The binder covered a surface of the CdiA-CT RNase A domain-containing protein from Bacillus where a helical face met two strands and an acidic loop. Hydrophobic side chains lined this patch, with charged residues and accessible backbone groups around them. All structures and binding effects described here came from computation, and none was measured.

Target sequence: MKRHVGKTDEELSQRLKKDLKITGSSTFKDRATAEKVASEVLKDPKNIKKVEKWLSDPKSRPTLALRYKGNGDVLGRSIERGSNTAEDVTNAKIVLKKGKDGEYILTGYPIK

Starting minibinder, 63 residues: QSFEESFKEVRKARRKIKKSKSLEEALKIARKTLFEIEKKNPSFVKIAYLMLKRAIKKKFGLQ

Predicted complex (target, then binder):
Amino acid sequence: MKRHVGKTDEELSQRLKKDLKITGSSTFKDRATAEKVASEVLKDPKNIKKVEKWLSDPKSRPTLALRYKGNGDVLGRSIERGSNTAEDVTNAKIVLKKGKDGEYILTGYPIK
Amino acid sequence: QSFEESFKEVRKARRKIKKSKSLEEALKIARKTLFEIEKKNPSFVKIAYLMLKRAIKKKFGLQ
Repeated sequence: MKRHVGKTDEELSQRLKKDLKITGSSTFKDRATAEKVASEVLKDPKNIKKVEKWLSDPKSRPTLALRYKGNGDVLGRSIERGSNTAEDVTNAKIVLKKGKDGEYILTGYPIK
Repeated sequence: QSFEESFKEVRKARRKIKKSKSLEEALKIARKTLFEIEKKNPSFVKIAYLMLKRAIKKKFGLQ
């Protein structure tokens, strides 16, 4: 998640310029916020059930996206491709991936 | 303990399970790992259990 923590609006904009395949660039405001989101997502019983189903199915996709619906508090900032301005965002996504040596957090970032 | 660090701990245990020579050895590794996760990051215990269970089932051909 380092790529999505504590980035300035300029850094978000530069990432959009360097990576033409992404539709947006976002950052959690700090590491404490990112860790809190990961904790809430991964302790949620509904998400634990999704993880259990994902891991027990040998044919499941290599990644699992888990959404965090916030309470309106700002988690970070985002710039969408085609926009000149960053905006505050209050929700998030945590993506897990099946790895050679076990599962891990592939990425996490805030969203609208 | 961060969730990324907790995932790393479980992945380290999975590598040890892959090298284990018996189900008993693998279960000891899993139990020790879960005990440490419970102390350091109790919110992660359920997912750690699922990861370790899957690793043991894969190593020993279990359902």

On the binder's first helix, Phe3 lay against target Ser39 and Leu42, Phe7 sat among target Leu42, Leu96, Glu103, Tyr104 and Ile105, and a row of arginines faced the target's Asp101 loop. The binder's third helix ran along the target from Lys43 to Leu55. Each trial changed the parent, meaning the best binder up to that point.

In trial 1, Arg11→Asn was predicted to stabilize the complex greatly. The arginine, on the first helix, had rested against target Asp101, Gly102 and Tyr104. Asparagine kept the Gly102 contact and hydrogen-bonded to the backbone of target Glu103, probably a good match for its short amide. Elsewhere, binder Ser43 gained a hydrogen bond to target Ser39, while some first-helix packing was lost. The change was carried forward.

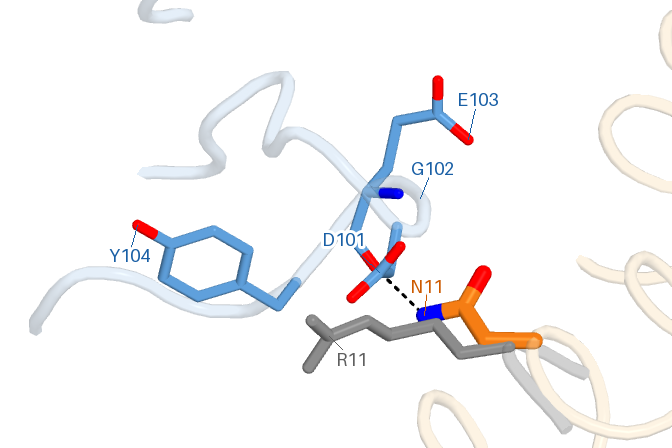
Arg11→Asn, with the old side chain in gray, the new one in orange, and target Asp101, Gly102, Glu103 and Tyr104 in blue. Dashes in these pictures mark polar contacts in a single prediction; the text counts only contacts that most of the models share.

Trial 2, Asn11→Ser, underperformed the new parent in silico by a wide margin. Serine only grazed target Glu103, giving up both the backbone hydrogen bond and the Gly102 contact. Its hydroxyl could form hydrogen bonds in principle, but was probably too close to the helix to bridge this gap.

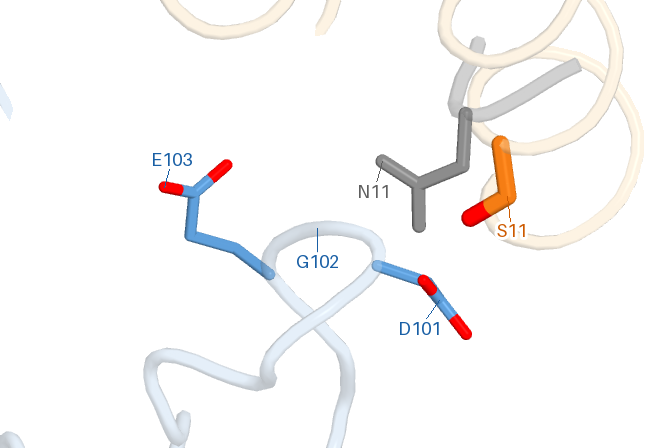
Asn11→Ser beside target Asp101, Gly102 and Glu103.

With Phe44→Tyr in trial 3, the design was predicted to bind worse. This third-helix phenylalanine had brushed target Leu42, whereas tyrosine held no lasting contact. The added hydroxyl may have suited that hydrophobic edge poorly, though so faint a contact explained little.

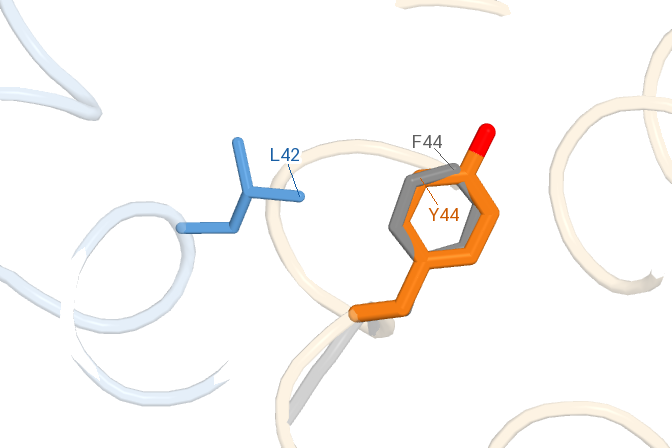
Phe44→Tyr near target Leu42.

Leu50→Lys, in trial 4, was predicted to be harmful. Lysine kept this third-helix position's contact with target Glu52 and also reached Leu55, but formed no salt bridge to the glutamate. Meanwhile, binder Phe3 and Glu4 lost their hydrogen bonds to target Glu35 and Met1, suggesting that a shift in seating cost more than the added packing returned.

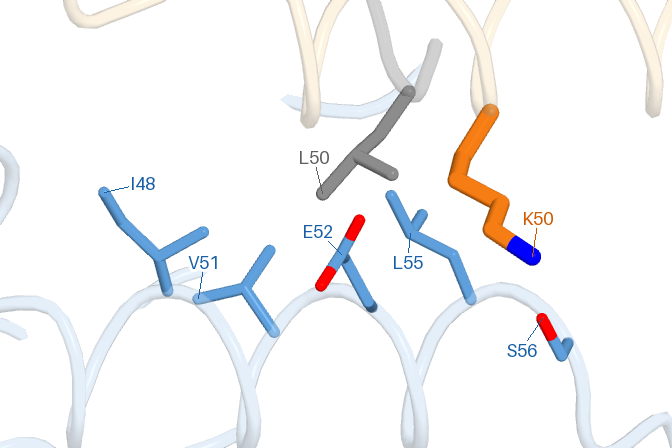
Leu50→Lys among target Ile48, Val51, Glu52, Leu55 and Ser56.

Trial 5 combined Phe44→His with Arg54→Glu and was predicted to destabilize the complex severely. His44 lost the light touch on target Leu42. Glu54 lay against target Leu55 and Ser56, while binder Lys46 and Ile47 came away from target Ile48. A new negative charge near target Glu52 may have been unfavorable, but the effects of the two changes could not be separated.

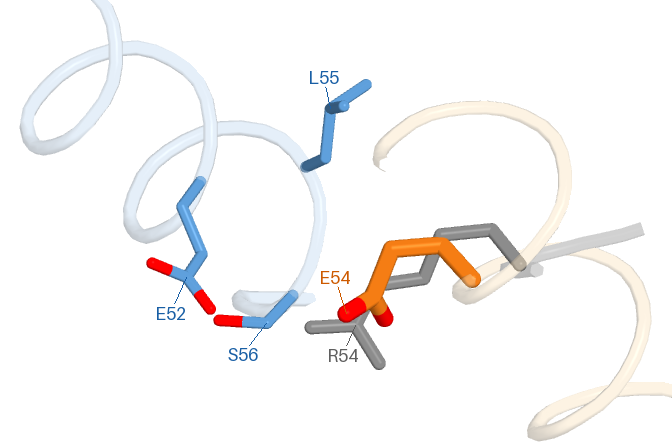
Arg54→Glu with target Glu52, Leu55 and Ser56.

Ser2→Asn gave a design in trial 6 that was predicted to bind far worse. Either residue, in the loop before the binder's first helix, only skimmed target Glu35. The contacts did not explain the drop.

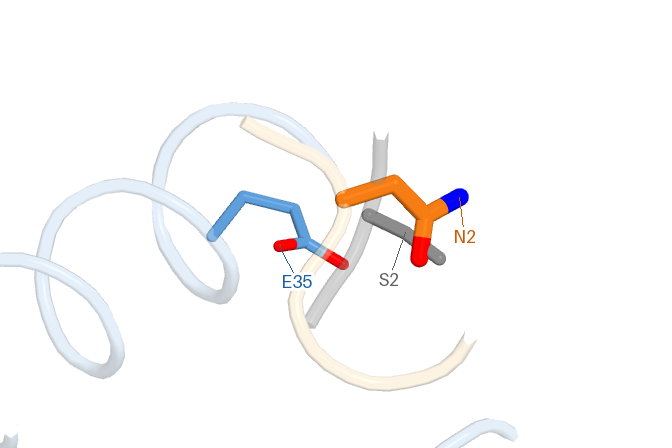
Ser2→Asn next to target Glu35.

Trial 7 paired Ser2→Asn with Asn11→Ser and greatly underperformed in silico. The binder could not be placed reliably on the target, leaving no contacts to interpret. The result agreed with the predicted harm of each change alone.

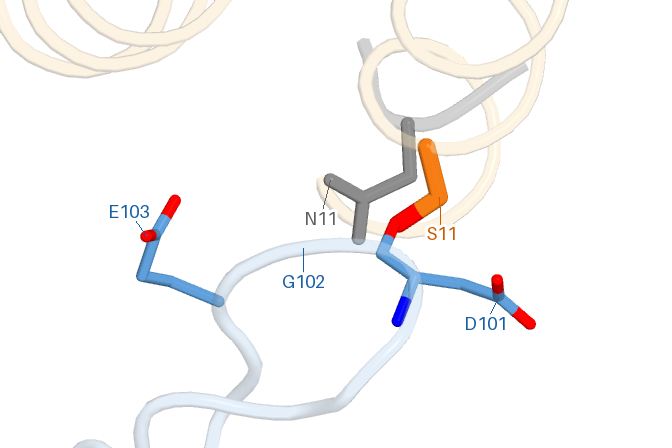
Asn11→Ser and target Asp101, Gly102 and Glu103.

In trial 8, Asn11→Asp was predicted to be very harmful. Aspartate lost the bond to the target Glu103 backbone and scarcely reached Asp101, and binder Glu4 and Phe7 lost contacts with target Met1 and Leu96, respectively. Although similar to asparagine in size, a charged aspartate has no side-chain hydrogen to donate, and the acidic loop probably repelled it as well. Asn11 stayed.

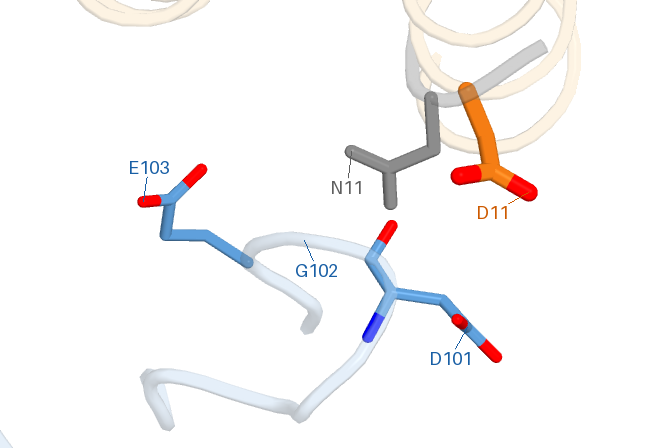
Asn11→Asp facing target Asp101, Gly102 and Glu103.

Arg14→Asn, in trial 9, was predicted to be harmless but no help. This first-helix position traded a salt bridge with target Glu103 for a hydrogen bond to the Asp101 backbone. Nearby packing increased, while binder Ser43 lost its bond to target Ser39. Gains and losses apparently balanced, and the parent was kept.

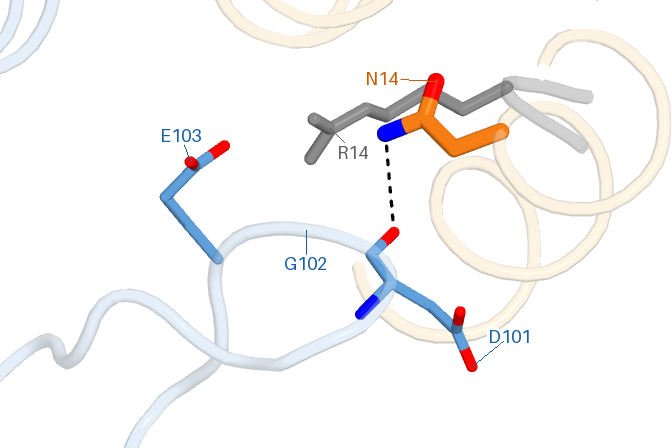
Arg14→Asn alongside target Asp101, Gly102 and Glu103.

Trial 10, Arg54→His, outperformed the parent in silico. Arginine had simply leaned on target Leu55 in that parent, whereas histidine both packed there and hydrogen-bonded to its backbone. The compact, largely neutral ring plausibly held a polar group at a better distance. His54 was carried forward.

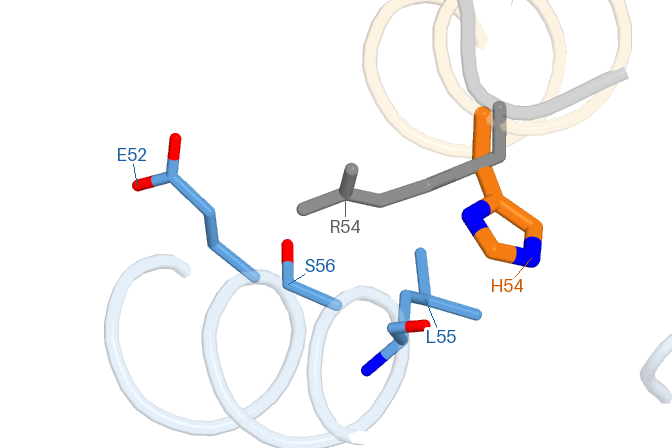
Arg54→His beside target Glu52, Leu55 and Ser56.

Ser2→His left predicted binding about the same in trial 11. Where serine had hardly met target Glu35, His2 bonded to it through its own backbone, but binder Phe3 lost the equivalent bond. The interaction seemed merely to move along by one residue, and the change was not retained.

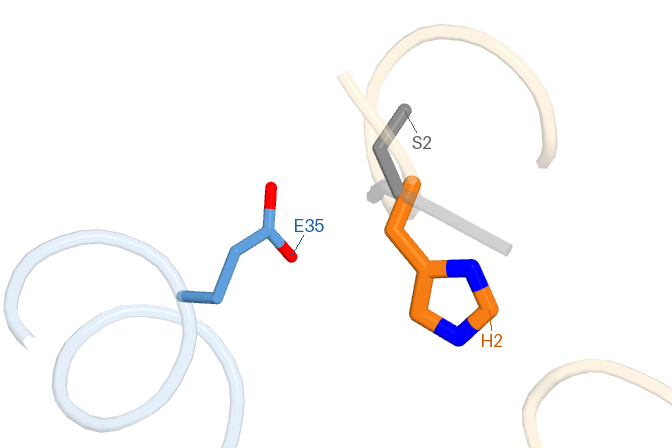
Ser2→His near target Glu35.

Trial 12 introduced Arg14→His and Ser43→Asp, which together were predicted to stabilize the complex. His14 gave up the salt bridge to target Glu103 and settled against Asp101 and Gly102. Target Asp101 also gained a backbone hydrogen bond with binder Asn11 and a salt bridge with binder Arg15. On the third helix, Asp43 kept serine's bond to target Ser39 and its contact with target Lys43, whose positive charge may have favored a carboxylate. Neither change was tested alone, and both entered the parent.

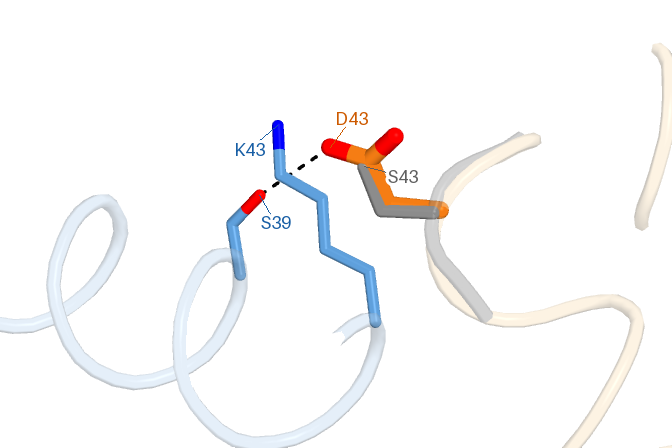
Binder Ser43→Asp with target Ser39 and Lys43.

In trial 13, His14→Asn roughly matched the parent in silico. Packing against target Asp101 and Gly102 gave way to a hydrogen bond with the Asp101 backbone, while binder Asn11 moved its own bond from Asp101 to Gly102. The loop seemed to accept either arrangement, and His14 remained.

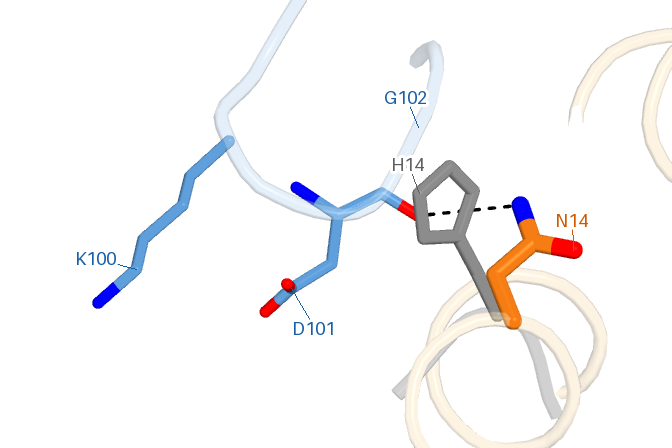
His14→Asn by target Lys100, Asp101 and Gly102.

Trial 14 restored two starting residues, Asn11→Arg and His14→Arg, with little change in predicted binding. Arg14 recovered its salt bridge to target Glu103. Arg11 lay against target Asp101 and Gly102 and, unlike in the starting design, hydrogen-bonded to the Glu103 backbone. This suggested that making that bond mattered more than having asparagine itself, although the paired change left some doubt. The parent was unchanged.

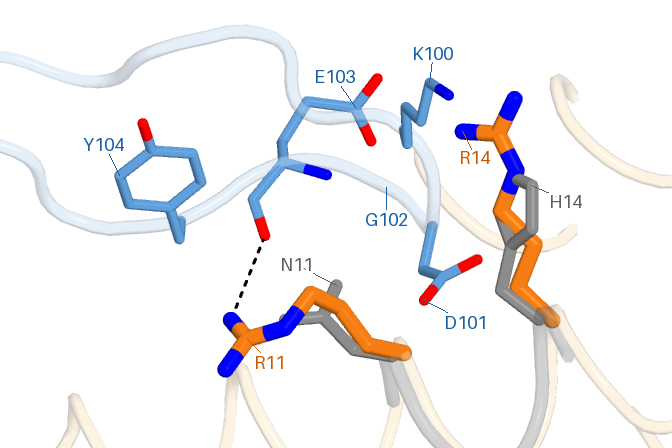
Asn11→Arg and His14→Arg along target Lys100 to Tyr104.

Ile47→Phe was predicted to destabilize the complex in trial 15. Isoleucine, on the third helix, had fitted among target Leu42, Ile48 and Val51. Phenylalanine reached target Leu96 but lost Ile48. As both side chains were hydrophobic, the smaller, branched shape was probably the better fit.

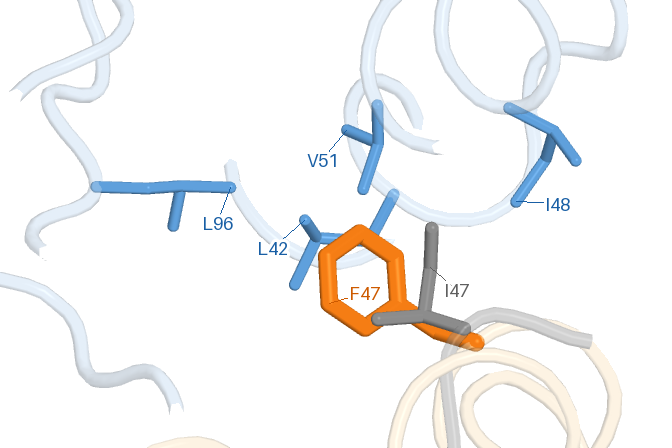
Ile47→Phe among target Leu42, Ile48, Val51 and Leu96.

In trial 16, His14→Arg with Val45→Tyr performed about as well as the parent in silico. Arg14 regained the salt bridge to target Glu103, while binder Asn11 and Arg15 lost their holds on target Asp101, apparently an even exchange. Neither residue at third-helix position 45 engaged the target consistently. The pair was not adopted.

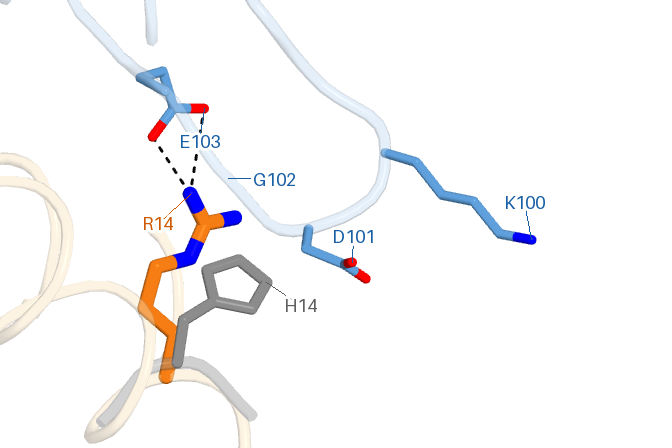
His14→Arg with target Lys100, Asp101, Gly102 and Glu103.

The best design overall came from trial 12 and carried Arg11→Asn, Arg14→His, Ser43→Asp and Arg54→His. It was predicted to bind far better than the starting design, with a confidently modelled interface.

Final sequence: QSFEESFKEVNKAHRKIKKSKSLEEALKIARKTLFEIEKKNPDFVKIAYLMLKHAIKKKFGLQ

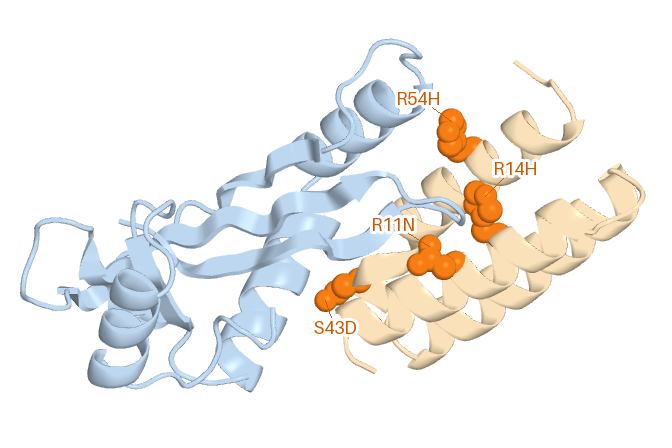
The whole final complex, with the target in pale blue, the binder in pale orange and side chains that differ from the start as orange spheres.

The predictions favored a binder with a hydrophobic center and well-placed polar groups around it. Binder Phe3 and Phe7, which were never varied, covered target Leu42 and the neighboring helix and strand surface. Ile47 and Leu50 supplied aliphatic packing along target Ile48, Val51 and Glu52. At binder position 11, the favored side chain was one that hydrogen-bonded to the target Glu103 backbone, as asparagine did and arginine could in one setting. Histidine suited position 54 beside target Leu55, and aspartate at 43, adopted together with His14, sat by target Ser39 and Lys43. Position 14 tolerated arginine, histidine or asparagine, while binder Arg15 and Lys18 offered positive charges to target Asp101. The predictions argued against serine or aspartate at binder position 11, asparagine at 2, tyrosine at 44, phenylalanine at 47, lysine at 50, and the pairing of His44 with Glu54.